# Redesigning a minibinder against an MPN domain-containing protein

The target is an MPN domain-containing protein from the Bacteroidota/Chlorobiota group.

Target sequence: MTPSSKRLSTKFEEVQLIYKNKTLAKDRPSVKTPEQAYEIFIQNWNLDQISLLEEVKILLLDNSMKLMSIAAISKGGMTGALVDPRMIFATALKRRSHAIIMAHNHPTGNLKPSHADIKLSDTIAASGKVLGIQLIDHLIVTSDHYCSLASDGYMEAPSNAAPV

Starting binder: MRFAFLFLLEILMADLTPEELERLFSNPEAREKLYRVAAIELDEDDEDSEERGAEGVVALVNDPGFKALVESINPELYEALRRIFQ

The two are predicted to dock like this:
């Protein structure tokens, strides 16, 4: 049901009563390995541009590690100025995400993470820990290979705290 | 204000310590209210989503439960939020 045209200008509690999430009926795939995450990312990547342009995308996961959606976060760069943590976490909050997996491509095909890539992972992981949205992994992707920063030891162990 | 919820997140993430952020986001009622405003502002199918998001943030900041929680965590921040999101 589309939310009514009622405005939020009355009370927040009235908004809660009117707004209802629409539940999709389909099963969603589980994302439990870096390979599963890579396959999903590459199926949703513009392969004509993967060797030309850097993009950042995230998978939004529920508390059973099932894929809820894929979001594009930035296009054309990998600096902190081009990746907006507010957009990552607002998007994750919108979908009531328990966890995310982040990926970016290296157009050159180089799978080694840069210092900036590792810093980005650290920033998103630290913010996710306190916001209750865990960063499970950060992948560097090319058209036929990937690097998992978690598997290759570039990320700290995830927190045992769970979002409520 | 354009994208009021994103601006609220920017303020919260910049001005609260990690401990204060965790206290805010682990509160079930506050977290649910933040979820709902995010969903309203980022609704790709609603051409009025920015306006509704802004209204949602104002309602959230003035919500008695949210007000009480944020005041208990950081009263100076709550006063700033109240001025910003009138």
């Amino acid at each position: 049901m589309t939310p009514s045209s009622k405005r939020l200008s009355t009370k927040f509690e009235e908004v809660q009563l009117i707004y209802k999430n629409k539940t999709l009926a389909k099963d969603r795939p589980s994302v439990k390995t870096p390979e599963q995450a890579y396959e999903i990312f590459i199926q949703n990547w513009n392969l004509d541009q993967i060797s030309l342009l850097e993009e950042v995308k995230i998978l939004l996961l529920d508390n059973s590690m099932k894929l809820m959606s894929i979001a594009a976060i930035s296009k054309g760069g990998m600096t902190g100025a081009l990746v907006d943590p507010r957009m990552i976490f607002a998007t994750a909050l919108k979908r009531r995400s328990h966890a995310i997996i982040m990926a970016h491509n290296h157009p050159t095909g180089n799978l080694k993470p840069s210092h900036a890539d590792i810093k980005l992972s650290d920033t998103i992981a630290a913010s996710g820990k306190v916001l209750g949205i865990q960063l499970i992994d950060h992948l560097i992707v090319t058209s036929d290979h990937y690097c998992s920063l978690a598997s290759d030891g570039y990320m700290e162990a995830p927190s045992n705290a769970a979002p409520v | 204000m354009r994208f009021a919820f994103l601006f609220l997140l920017e303020i919260l993430m910049a001005d609260l310590t990690p401990e204060e952020l965790e206290r805010l986001f682990s509160n079930p009622e506050a977290r649910e209210k933040l979820y709902r405003v995010a969903a309203i502002e980022l609704d790709e199918d609603d051409e009025d989503s920015e306006e509704r998001g802004a209204e949602g943030v104002v309602a959230l900041v003035n919500d008695p439960g949210f007000k009480a929680l944020v005041e208990s965590i950081n009263p100076e921040l709550y006063e700033a939020l109240r001025r910003i999101f009138q």

All structures and binding effects described here are computed predictions, not measurements.

## 1. E to Q at position 22

What happens when the binder's second helix loses a negative charge? Predicted affinity is about the same, and the starting design remains the running best. Glutamate and glutamine both only graze the target's V130, which suggests that this position contributes little.

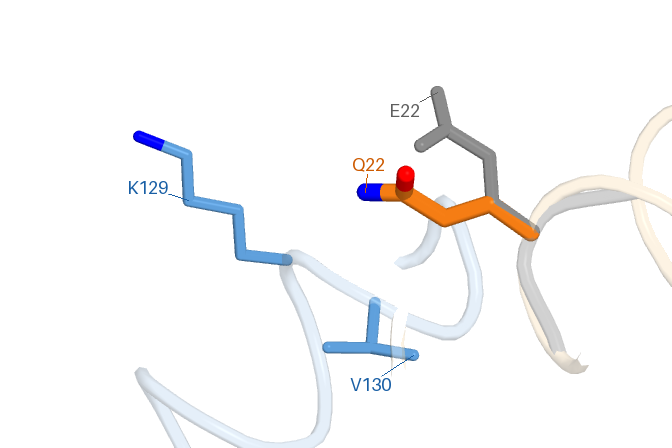
E to Q at position 22 near target K129 and V130, with the old binder overlaid on the new pose (old side chain gray, new one orange, target residues blue). Dashes in these pictures mark polar contacts in a single prediction; the description keeps to bonds found in a majority of the models.

## 2. Y to F at position 35

Does it matter if this tyrosine in the third helix loses its hydroxyl? The predicted effect is negative. Binder Y35 rests against target L93 and R96, whereas the variant cannot be placed reliably on the target. A polar tip may be useful beside the charged arginine.

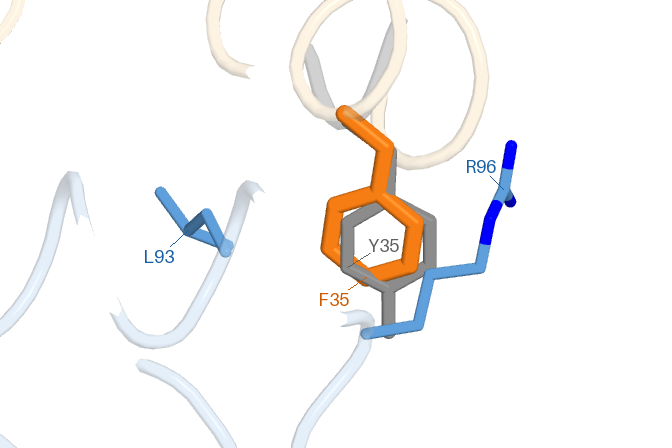
Y to F at position 35, with target L93 and R96.

## 3. F to Y at position 25

And if a ring in the second helix gains a hydroxyl? The calculation disfavors it. Binder F25 lies against target L93 and L131, and no dependable binding arrangement emerges with tyrosine. Leucine side chains offer no hydrogen-bond partner, so burying a hydroxyl among them is probably costly.

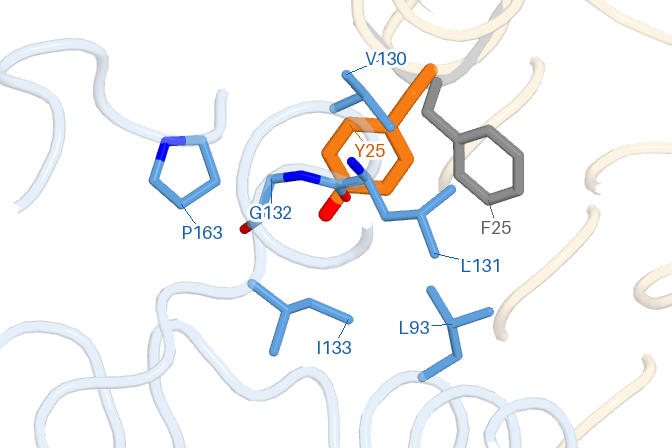
F to Y at position 25, overlaid on the earlier pose, with target residues including L93, V130 and L131.

## 4. R to Q at position 31

How does a shorter, neutral side chain fare here in the third helix? Predicted affinity is lower. Binder R31 donates a hydrogen bond to the backbone of target L131, while the variant's placement is uncertain. Glutamine can donate such bonds too, but may lack the reach.

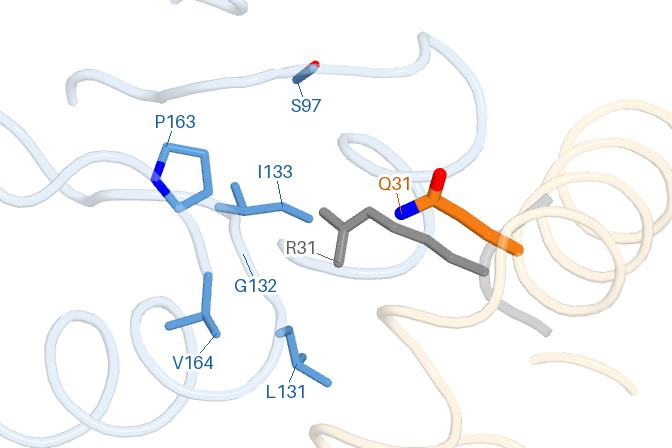
R to Q at position 31, with target residues including S97, L131 and G132.

## 5. A to D at position 38

What follows when a small residue in the third helix becomes an acid? The effect on predicted binding is negative. Binder A38 tucks against target L93 and K94, and the variant finds no convincing fit. Although lysine is positive, its stem is hydrocarbon, so aspartate may be shielded from water without reaching the charge.

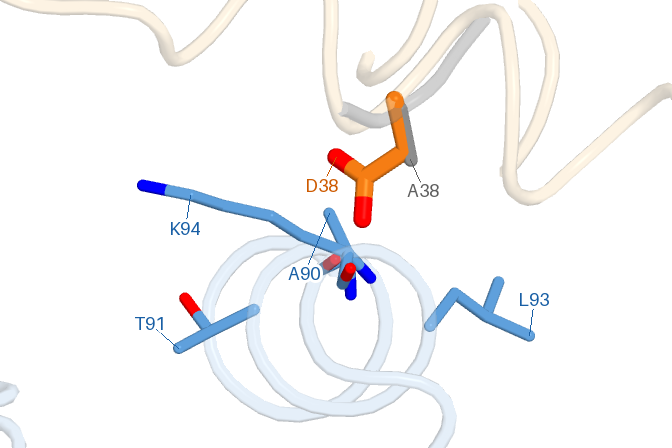
A to D at position 38, overlaid on the earlier pose, with target A90, T91, L93 and K94.

## 6. F to D at position 25

Suppose aspartate takes the place of the second helix's ring: which way does binding move? Predicted affinity is lower. The contacts of binder F25 with target L93 and L131 give way to a poorly defined complex. As with tyrosine, the likely problem is a polar group facing a hydrophobic patch.

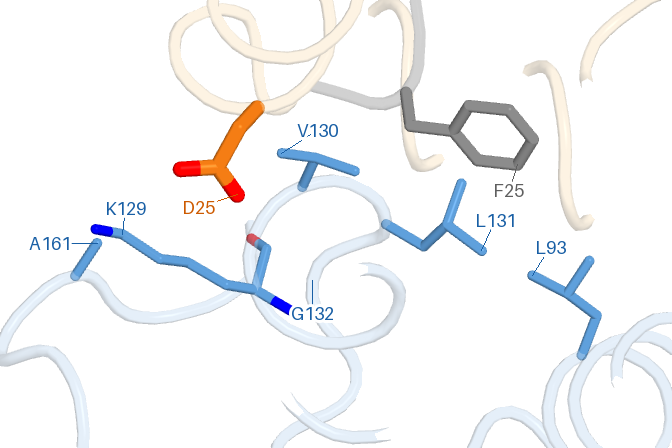
F to D at position 25, overlaid on the earlier pose, with target residues including L93, V130 and L131.

## 7. L to W at position 42

What does a larger hydrophobic residue do at this point in the third helix? It is disfavored by the calculation. Binder L42 nestles against target A90 and K94, with a backbone hydrogen bond to K94. The variant has no trustworthy docked position, perhaps because tryptophan is too bulky for so close an approach.

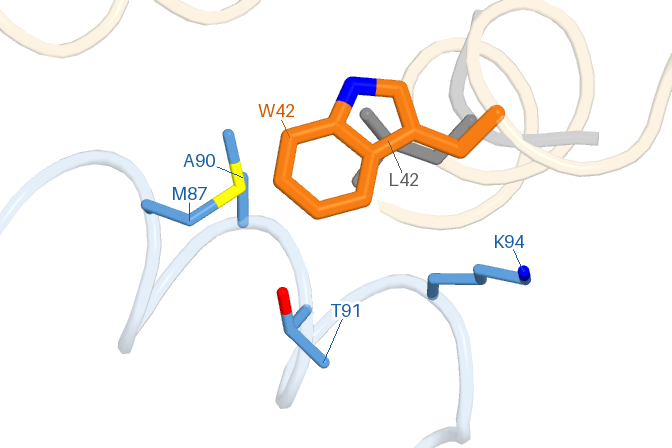
L to W at position 42, overlaid on the earlier pose, with target M87, A90, T91 and K94.

## 8. L to D at position 60

How does the design respond to a new charge in the fourth helix? The predicted effect is negative. Binder L60 touches target F12, and with aspartate the binding mode is unresolved. A carboxylate is presumably a poor substitute for leucine against an aromatic ring.

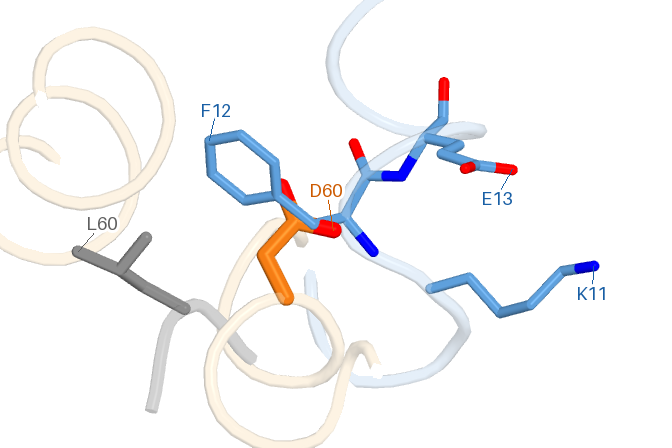
L to D at position 60, overlaid on the earlier pose, with target K11, F12 and E13.

## 9. E to D at position 32

What if an acid in the third helix keeps its charge but loses a carbon? Predicted affinity comes out lower, so the starting design is still the running best. Binder E32 forms a salt bridge with target R96, whereas the variant settles into no clear arrangement. Length may matter as well as charge.

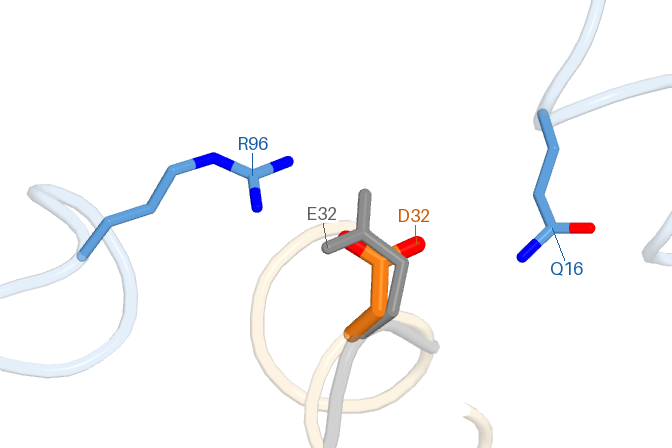
E to D at position 32, overlaid on the earlier pose, with target Q16 and R96.

## 10. L to A at position 21

What comes of trimming a side chain in the second helix to a methyl group? Predicted affinity is far higher, and this variant becomes the running best. Alanine touches target V130 just as leucine does, but the binder shifts, and its F25 loses contact with target L93. The smaller residue may let the whole binder seat more comfortably, though the contacts alone do not explain so large a gain.

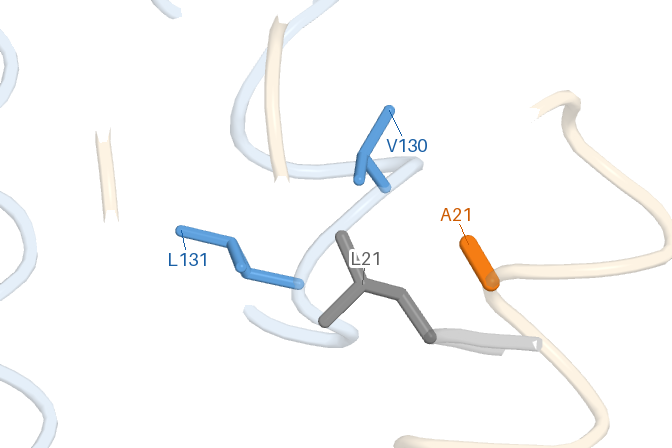
L to A at position 21, with target V130 and L131.

## 11. L to D at position 6

With A21 carried forward, what does an acid do in the first helix? The predicted effect is strongly negative. Binder L6 leans on target R86 and M87, and the variant yields no credible complex. Apparently the nearby positive charge cannot make up for losing nonpolar contact with methionine and the arginine's stem.

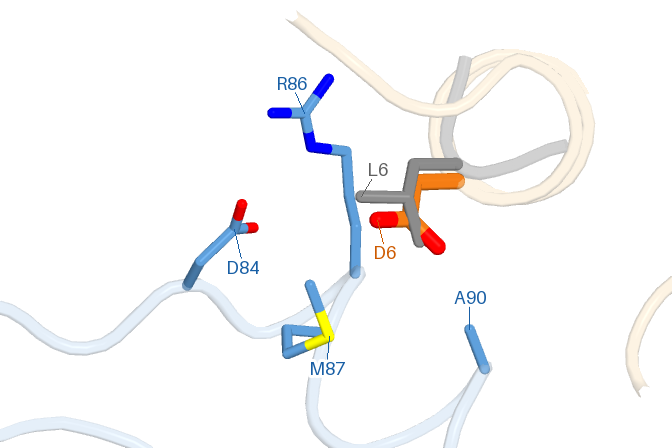
L to D at position 6, overlaid on the earlier pose, with target D84, R86, M87 and A90.

## 12. F to M at position 25

How does a flexible chain compare with the rigid ring in the second helix? The calculation favors it, and M25 joins A21 in the running best. In this background, both phenylalanine and methionine contact target L131. Unlike tyrosine and aspartate, methionine keeps the position nonpolar, and it may mold to the leucine better than a ring can.

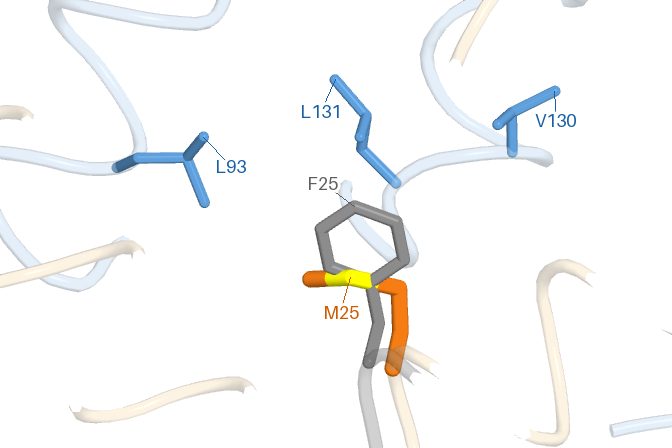
F to M at position 25, with target L93, V130 and L131.

## 13. Y to E at position 35

What happens when the third helix's tyrosine becomes glutamate? Predicted affinity is essentially unchanged, so the running best keeps Y35. Glutamate retains the contacts with target L93 and R96 and adds a salt bridge to R96. Binder R31 also gains a hydrogen bond to the backbone of target S97 and a contact with target H98.

However, binder E32 loses its own bridge to R96, so gains and losses may cancel. Tyrosine and glutamate share a polar end that phenylalanine lacks, although phenylalanine was tried only in the starting design.

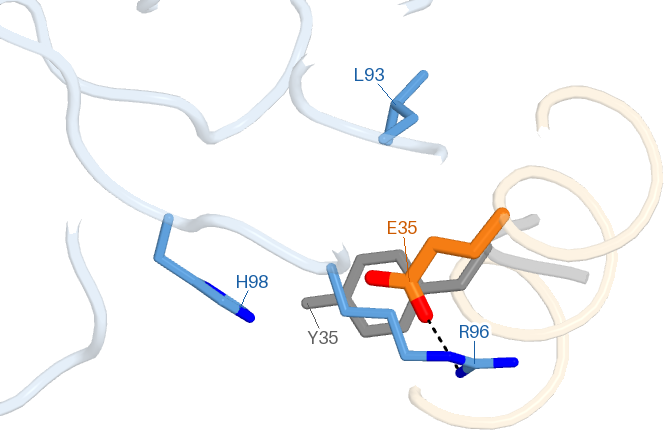
Y to E at position 35, with target L93, R96 and H98.

## 14. L to F at position 6

What if this first-helix residue stays hydrophobic but grows? The calculation strongly disfavors the replacement. Phenylalanine keeps leucine's contacts with target R86 and M87 and also reaches A90, but the binder moves. The ring may push the rest of the interface out of its preferred fit, so touching more residues need not help.

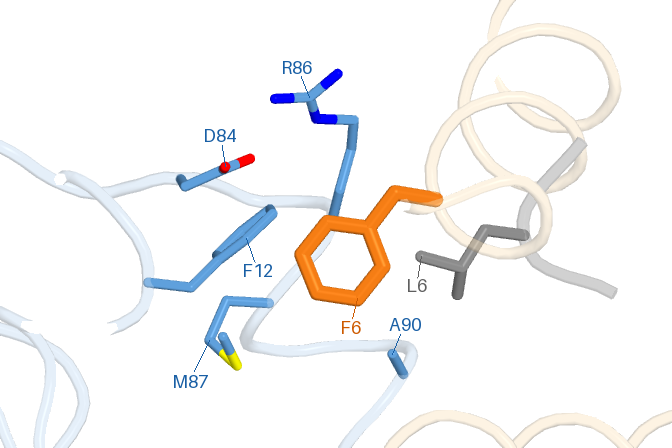
L to F at position 6, with target F12, D84, R86, M87 and A90.

## 15. E to Q at position 22

How does removing this second-helix charge play out alongside A21 and M25? The predicted effect is neutral, and the running best keeps E22. Neither side chain makes a lasting contact with the target, which probably explains the indifference.

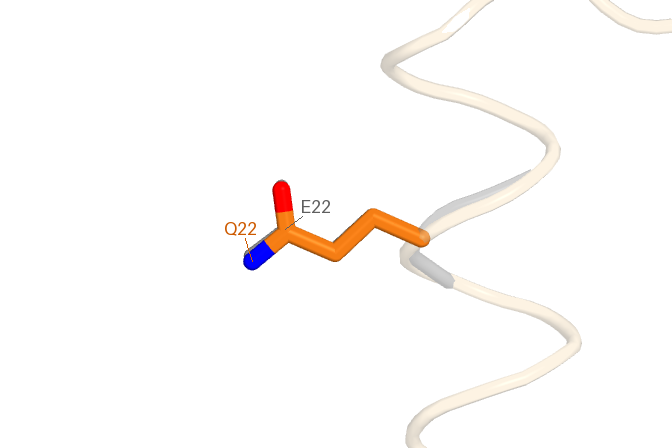
E to Q at position 22, with the old binder overlaid on the new pose and no target residue close enough to draw.

## What this target wants from a binder

The overall best design combines L to A at position 21 with F to M at position 25, and its predicted affinity is far higher than the starting design's.

Final binder: MRFAFLFLLEILMADLTPEEAERLMSNPEAREKLYRVAAIELDEDDEDSEERGAEGVVALVNDPGFKALVESINPELYEALRRIFQ

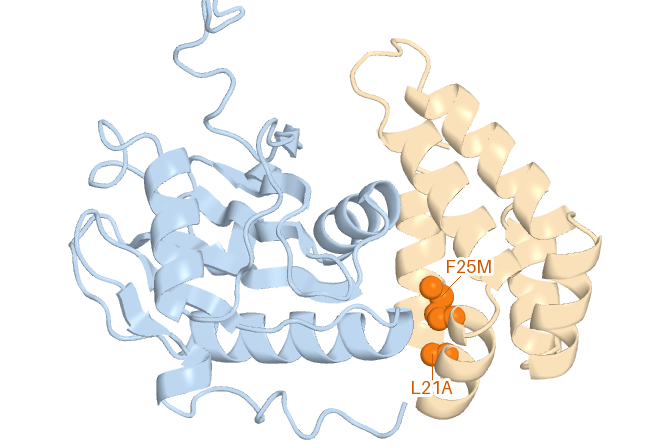
The final complex, with the target pale blue, the binder pale orange and the replaced side chains, A21 and M25, as orange spheres.

The predictions favor a largely nonpolar face against the target's helices. In the confidently modelled final complex, binder F5, L6, L9, A38 and L42 cover the target surface around M87, F89, A90, L93 and K94. Binder M13, L16, A21 and M25 meet the patch around target V130 and L131. Size appears to matter: the calculation prefers small alanine at 21 and 38, flexible methionine at 25, and leucine at 6 and 42.

Around that face, binder E10 and E32 form salt bridges with target R86 and R96, respectively. The predictions favor glutamate's length at 32 and a polar-tipped side chain at 35. They also prefer R31 to glutamine and L60 to aspartate in the starting design, though neither is among the final contacts.

The choices they disfavor are aspartate at nonpolar contacts (6, 25, 38 and 60), a hydroxyl on the ring at 25, and bulky aromatics at 6 or 42.